Interviewer: The target is a DUF2237 domain-containing protein from Acinetobacter: MSIHPDPAINRLNVLGEPLSSCCFDPITGYFRNGFCHTATTDLGQHTVCAQMTSEFLSFSQKTGNDLITPLPEVGFPGLKPGDFWCICVTRWVEAYQEGFAPPVKVQACHQAMLSYVPLDVIMEYAV

The starting antibody Fv, numbered sequentially along each chain, is: VH: EVQLQQSGAELVKPGASVKLSCKASGYNFTGYQNYWVKQRPGQGPEWIGEILHFLILKKFNEKFKSKATLTVDKSSSTAYIQLSSLTSEDSAVYYCSSKYLSRRGGIYKEYWGQGTTLTVSS VL: DVVMTQTPKFLLVSAGDRVTITCKASQSVEDLVAWYQQKPGQSPKLLIYYASNRMTGVPDRFTGSGYGTDFTFTISAVQAEDLAVYFCQQFDILSRTFGGGTKLEIK

Predicted starting complex, target first:
């Protein structure tokens, strides 16, 4: 495994400010520390602090990303509408393409999200 | 004023390739999907595929996966379709469309170009 | 792939008549259906999205309904300017499929 400097490992949000927490209850993040921190080992790029909607949860389940069903063995609680969670950027983009993208907490979205989604698009979904 | 201006009619020989363009103006091109549709006379439209301005891969109708290549040039707000290995079956009007939808936002926007007639003649 | 079977293929009606066009999807597409009008020599125009929502500026005589596999498009009192071909489209996650179209002519 290679460890080297990478923009994905900084602690900045999409606005270039210090990354804010996403959610502690349920506790989220690739590192389960409440932040949408990322690393080169985070292949899914869990950089998007999204507020769950029933539409997004249903879409995600239909497309093979079941966010509803709890997986206690890996500490995944199952999500409900209104919950905040650090989701994979590609899953957010997939939902966006179909009109199901959830709103995001912009201050809690990691700067690495900008490699996939322009800031003006992100800001249209600010909560 | 929103406009999708498509390139002019094309007359090409079988086996050739052609690249058709669709230039957007009057709206923020970023964030819209670019659709391409084929329509032969007297028939319903066929969806070819779509590409989102800031995404690499989009969706294709399986029928057209090896026939069509979709690209976007951000700097000119122009979408392109390239059609390869042309046959008489590729003769049709080709429409571009630009679409933005957000179900929770209650937004459904859709713009169409005027169409480009492609004739493949031996 | 989802097949959209649209009926009828042709309608000849008088002004003021009620027109009903149906589309059947080969599998459930929920409410992810759009209805288009295409006048001669023109590009398609979106009238109805999400099965029942009218686009801004579309007159009230155009309505859509349905969920799952069965979808209906209605013109309650046809006018002369409604001469066109009408298409349904499904736009569920994996594909986009148009119906074969209905040519509407006015006596």
């Amino acid at each position: 495994m290679s460890i080297h400097p990478d923009p994905a490992i900084n602690r900045l949000n999409v606005l270039g400010e210090p990354l804010s927490s996403c959610c502690f209850d349920p506790i989220t993040g690739y590192f389960r520390n409440g932040f949408c921190h990322t690393a080169t080992t985070d292949l899914g790029q869990h950089t998007v602090c999204a507020q769950m909607t029933s539409e997004f949860l249903s879409f995600s389940q239909k497309t093979g990303n079941d966010l509803i069903t709890p997986l206690p063995e890996v500490g995944f609680p199952g999500l409900k509408p209104g919950d905040f969670w650090c989701i994979c950027v590609t899953r957010w983009v997939e939902a966006y393409q179909e009109g199901f993208a959830p709103p995001v907490k912009v201050q809690a979205c990691h700067q690495a999200m900008l490699s996939y989604v322009p800031l003006d698009v992100i800001m249209e979904y600010a909560v | 004023e929103v406009q999708l201006q498509q390139s002019g009619a094309e007359l090409v020989k079988p086996g050739a390739s052609v690249k058709l363009s669709c230039k957007a103006s009057g709206y923020n091109f970023t964030g819209y999907q670019n659709y391409w549709v084929k329509q032969r006379p007297g028939q319903g439209p066929e969806w070819i595929g779509e590409i989102l301005h800031f995404l690499i891969l989009k969706k294709f109708n399986e029928k057209f996966k090896s026939k069509a290549t979709l690209t976007v040039d951000k700097s000119s707000s122009t979408a392109y379709i390239q059609l390869s290995s042309l046959t008489s079956e590729d003769s049709a009007v080709y429409y571009c469309s630009s679409k933005y939808l957000s179900r929770r936002g209650g937004i459904y926007k859709e713009y169409w170009g005027q169409g480009t007639t492609l004739t493949v003649s031996s | 792939d989802v097949v959209m079977t649209q009926t009828p293929k042709f309608l000849l009606v008088s002004a003021g008549d009620r027109v009903t066009i149906t589309c059947k999807a080969s599998q459930s597409v929920e409410d992810l259906v759009a209805w288009y009008q295409q006048k001669p020599g023109q590009s398609p125009k979106l009238l109805i999205y999400y099965a029942s929502n009218r686009m801004t500026g579309v007159p009230d005589r155009f309505t859509g309904s349905g969920y799952g596999t069965d979808f209906t498009f209605t013109i309650s009192a046809v006018q002369a300017e409604d001469l066109a071909v009408y298409f349904c489209q499904q736009f569920d996650i994996l594909s986009r499929t148009f119906g074969g179209g209905t040519k509407l002519e006015i006596k």

Designer: Every structure and binding outcome here is computed, not measured.

Interviewer: What does light I93Y/R96H do?

Designer: It is predicted to be harmless. In CDR-L3, Tyr93 keeps isoleucine's contacts with target Phe59 and Lys62 and adds Thr63 and Phe100, while His96 gives up arginine's salt bridge to target Glu98. Gain and loss may cancel. Neither edit is kept.

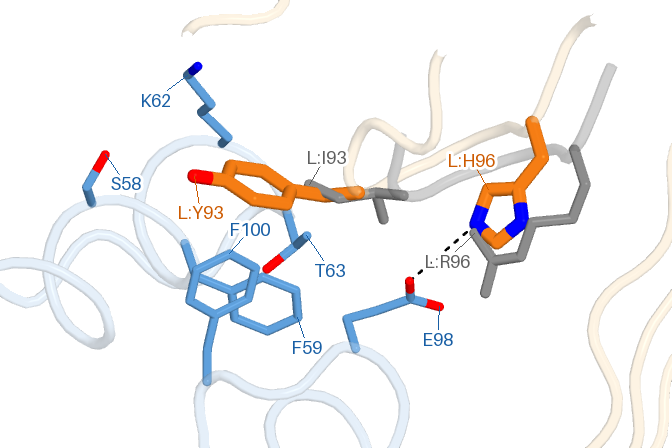
Light I93Y/R96H near target Phe59, Lys62 and Glu98, with old side chains gray, new ones orange and target residues blue. Each close-up shows one of several predicted models, with close polar atoms joined by dashes; a bond that most other predictions lack is treated as absent in the text.

Interviewer: And heavy E50Y with light D92A?

Designer: That variant is predicted to be very harmful. Tyr50 removes a like charge near target Glu98 but adds bulk, and Ala92 cannot make aspartate's salt bridge to target Lys62. No reliable pose emerges, and either edit could be responsible.

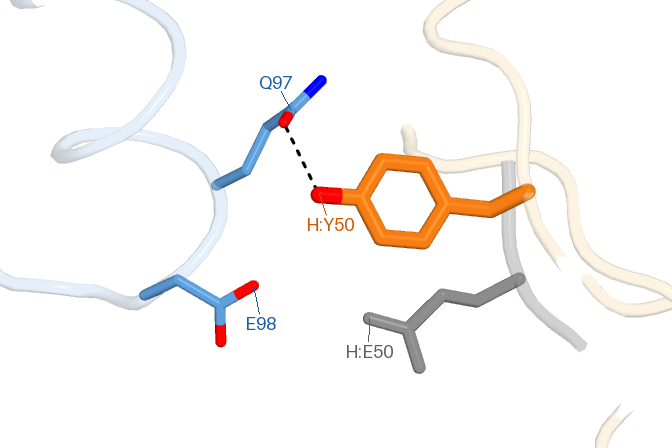
Heavy E50Y beside target Gln97 and Glu98.

Interviewer: What about heavy Y100P, in CDR-H3?

Designer: The prediction is very harmful. Tyr100 rests against target Tyr96 and hydrogen-bonds to Tyr125. Proline cannot donate that bond and may distort the loop, though the modelled complex is too uncertain to tell.

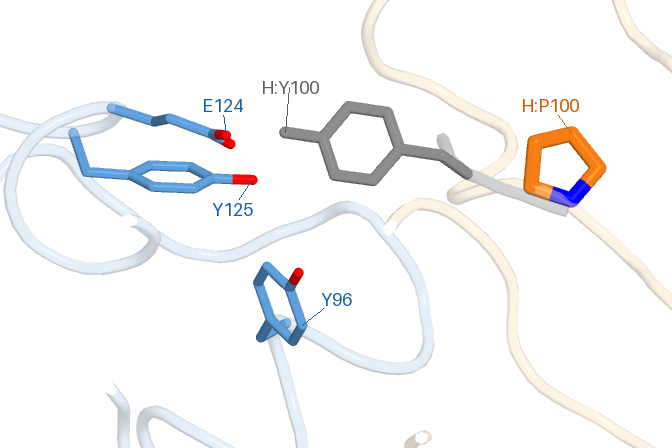
Heavy Y100P with target Tyr96, Glu124 and Tyr125.

Interviewer: How does heavy L52Y/Y100F fare?

Designer: It too is predicted to be very harmful, with no dependable pose. Leu52, in CDR-H2, lies against target Tyr96, where tyrosine might be too large, and Phe100 lacks a hydrogen-bonding hydroxyl. Their effects cannot be separated.

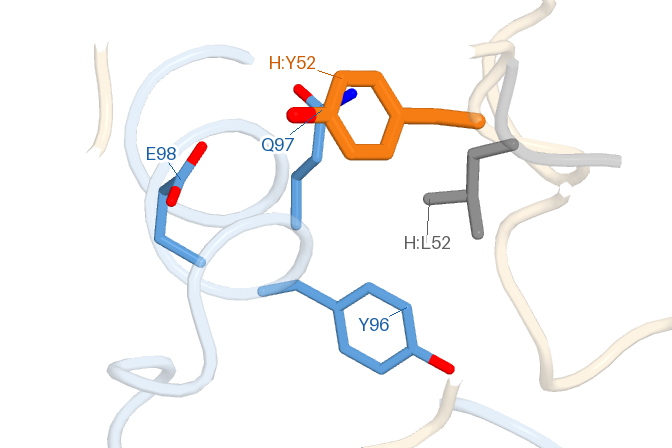
Heavy L52Y, laid onto the parent's pose, near target Tyr96, Gln97 and Glu98.

Interviewer: And heavy R103F?

Designer: This is predicted to be harmful. Arg103 makes a backbone-to-backbone hydrogen bond with target Gly99 and touches Phe100. Phenylalanine instead meets target Pro103 and Tyr125, while heavy Tyr100 loses its hydrogen bond and heavy Leu101 leaves target Glu98. The ring seems to pull CDR-H3 out of place.

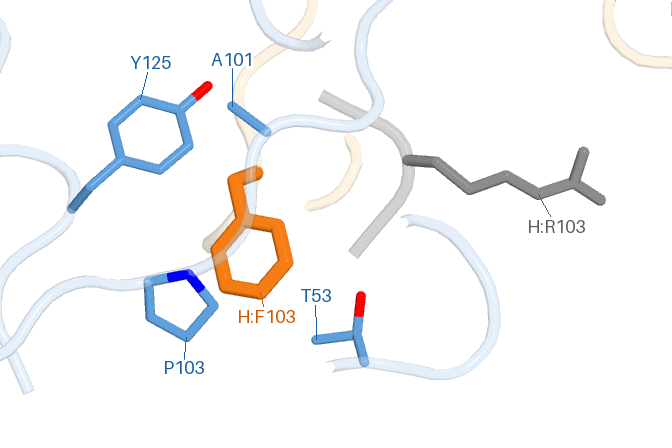
Heavy R103F near target Pro103 and Tyr125, with the old binder laid onto the new pose.

Interviewer: What happens with heavy S102R?

Designer: It is predicted to be helpful. Serine only grazes target Gly99 and Tyr125, whereas arginine lies along Tyr125 and hydrogen-bonds to the Glu124 backbone. Its length probably lets an underused position reach that helix. The edit joins the parent sequence.

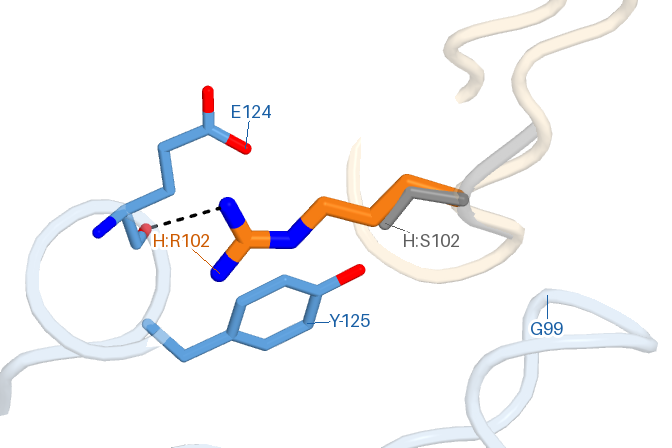
Heavy S102R with target Gly99, Glu124 and Tyr125.

Interviewer: On that parent, what about heavy L57R/Y100K?

Designer: The pair is predicted to be helpful. In CDR-H2, Arg57 keeps leucine's contact with target Gln97 and adds a hydrogen bond to it. Tyr100, which in this parent touches target Tyr96 and hydrogen-bonds to Glu124, gives way to a lysine that forms a salt bridge with Glu124. Positive charge plausibly suits this acidic surface, though neither edit can take sole credit. Both are carried forward.

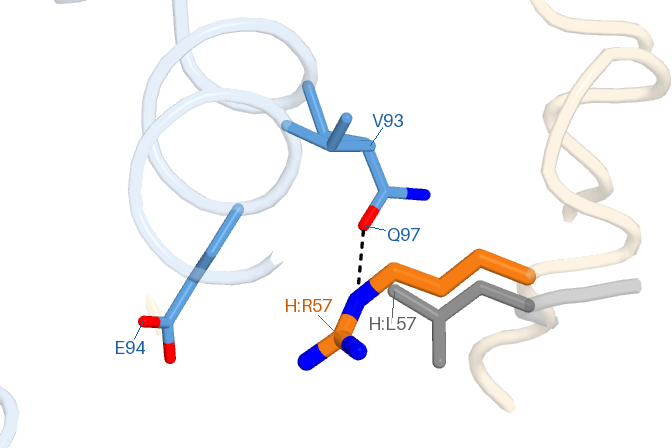
Heavy L57R beside target Val93, Glu94 and Gln97.

Interviewer: And heavy L101R?

Designer: Harmless, by the prediction. Leucine touches target Glu98, and arginine adds a salt bridge and a hydrogen bond to its backbone, without clear benefit. Perhaps heavy Lys59 and light Arg96 already satisfy that charge. The parent sequence stands.

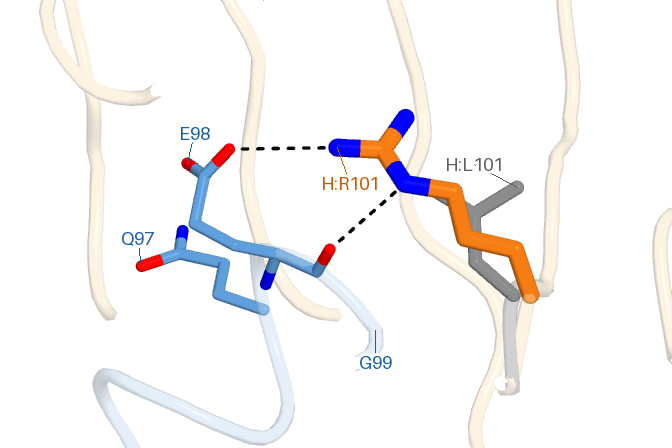
Heavy L101R with target Gln97, Glu98 and Gly99.

Interviewer: What comes of heavy F54Y/R103T?

Designer: It is predicted to be very harmful. Phe54, in CDR-H2, nestles among target Val93, Tyr96, Val117, Pro118 and Val121, but tyrosine retains only Pro118. Thr103 preserves the contacts with target Gly99 and Phe100, yet neighbouring heavy Arg104 loses target Thr53 and its salt bridge to Glu55. A hydroxyl may fit that hydrophobic patch poorly, but either edit could contribute.

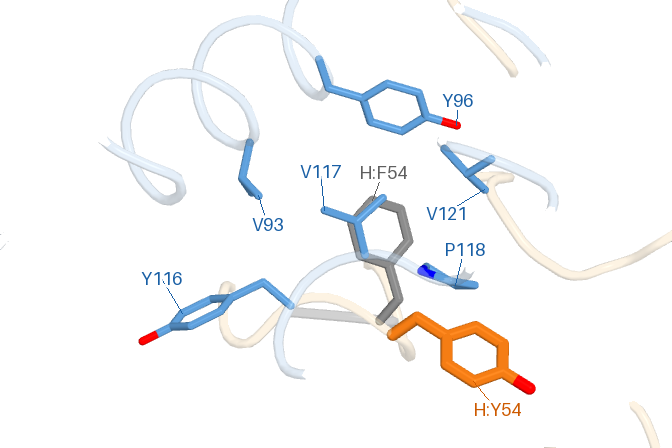
Heavy F54Y among target Val93, Tyr96, Pro118 and Val121.

Interviewer: And heavy F54L/R104L?

Designer: This variant is predicted to be harmless. Leu54 holds only target Tyr96 and Pro118. Leu104 still touches target Thr53 and Glu55, without the salt bridge, and heavy Arg57 gains contact with target Glu94. Apparently neither the ring nor that bridge is essential. The parent sequence is unchanged.

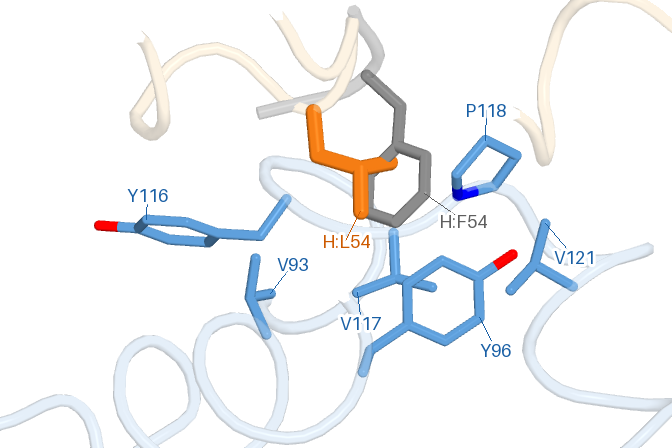
Heavy F54L among target Val93, Tyr96, Pro118 and Val121.

Interviewer: What does heavy G106N do?

Designer: It is predicted to be neutral and is not kept. Neither residue makes lasting target contact from this part of CDR-H3.

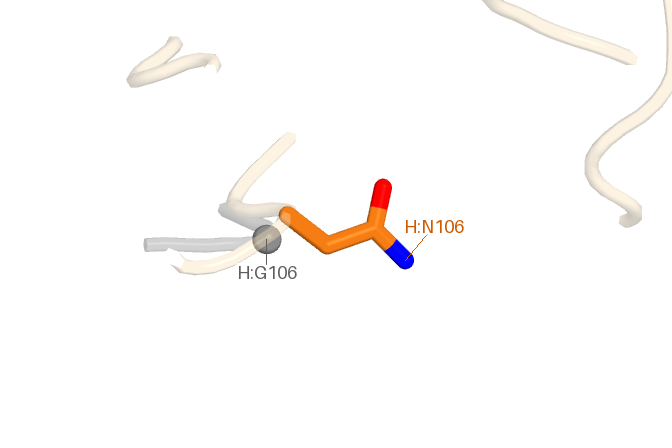
Heavy G106N, with no target residue close enough to draw.

Interviewer: How about light I93P?

Designer: The prediction is harmless. Isoleucine now touches target Phe59, Lys62 and Thr63; proline keeps Phe59 and exchanges the others for Glu98. Heavy Arg57 also gains a salt bridge to target Glu94. The position seems permissive, and isoleucine stays.

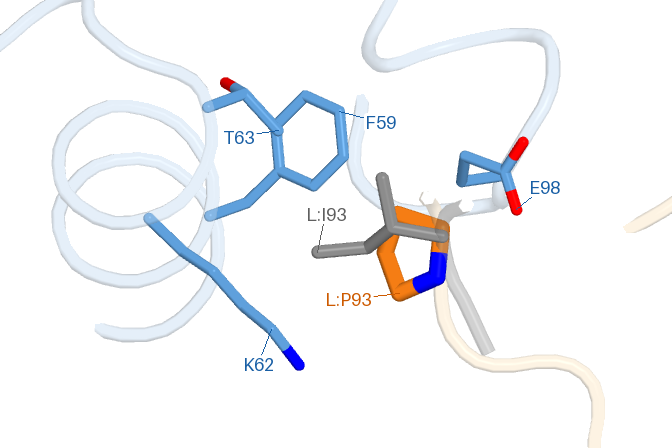
Light I93P with target Phe59, Lys62, Thr63 and Glu98.

Interviewer: And heavy G31N, in CDR-H1?

Designer: It is predicted to be harmless. Asparagine preserves glycine's backbone hydrogen bond to target Tyr96, adds a hydrogen bond to Asp120 and touches Val121. However, heavy Thr30 loses target Pro118 and heavy Phe54 loses Val117, perhaps offsetting the gain. Glycine remains.

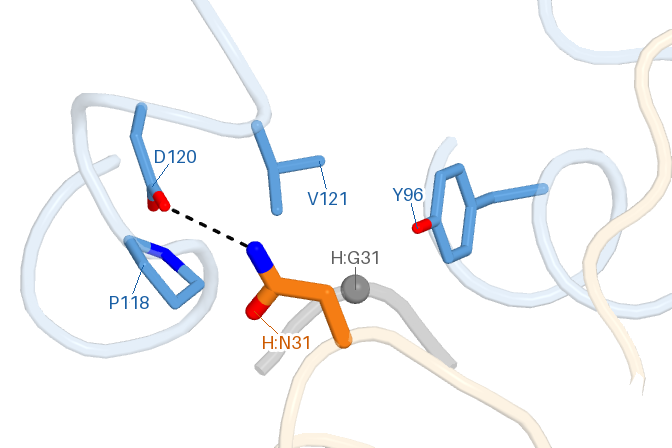
Heavy G31N near target Tyr96, Asp120 and Val121.

Interviewer: What about heavy K59V/L101E?

Designer: That is predicted to be very harmful. Val59 forfeits lysine's salt bridge to target Glu98, and Glu101 touches Gly99 rather than Glu98. Removing a positive charge and adding a negative one near that glutamate probably explains it, though their shares are unknown.

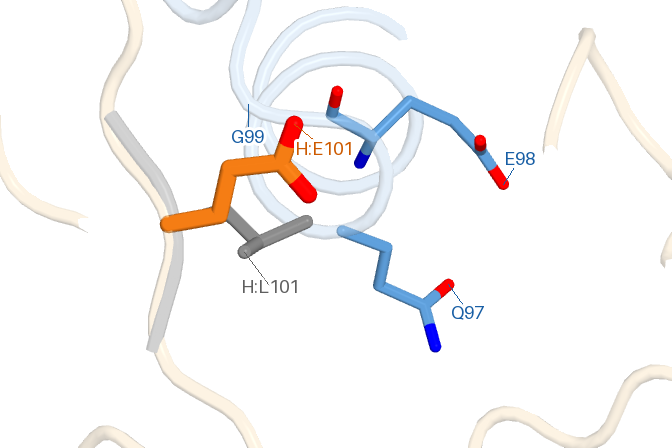
Heavy L101E beside target Gln97, Glu98 and Gly99.

Interviewer: Which design is best overall?

Designer: The one carrying heavy L57R/Y100K/S102R, predicted to bind far better than the start: VH: EVQLQQSGAELVKPGASVKLSCKASGYNFTGYQNYWVKQRPGQGPEWIGEILHFLIRKKFNEKFKSKATLTVDKSSSTAYIQLSSLTSEDSAVYYCSSKKLRRRGGIYKEYWGQGTTLTVSS VL: DVVMTQTPKFLLVSAGDRVTITCKASQSVEDLVAWYQQKPGQSPKLLIYYASNRMTGVPDRFTGSGYGTDFTFTISAVQAEDLAVYFCQQFDILSRTFGGGTKLEIK

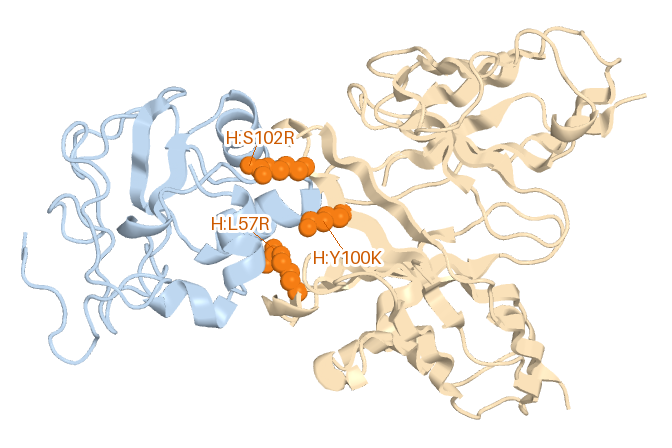
The final complex, target pale blue and binder pale orange, with changed side chains as orange spheres.

Interviewer: What does this target want from a binder?

Designer: The predictions favor long, positive side chains facing its acidic and polar helices: heavy Lys100 and Arg102 at target Glu124 and Tyr125, heavy Arg57 joining heavy Gln33 at target Gln97, and heavy Lys59 and light Arg96 at target Glu98.

They also favor hydrophobic heavy residues 52, 54 and 55 around target Val93, Tyr96 and Pro118, with phenylalanine or leucine at 54, and heavy Arg103 holding its backbone against target Gly99. Light 93 accepts varied shapes against target Phe59.

They disfavor proline at heavy 100 and phenylalanine at heavy 103. On evidence from paired edits only, be wary of tyrosine at heavy 50, 52 or 54, of losing light Asp92, and of making the surroundings of target Glu98 more negative. Extra contacts alone do not ensure better predicted binding.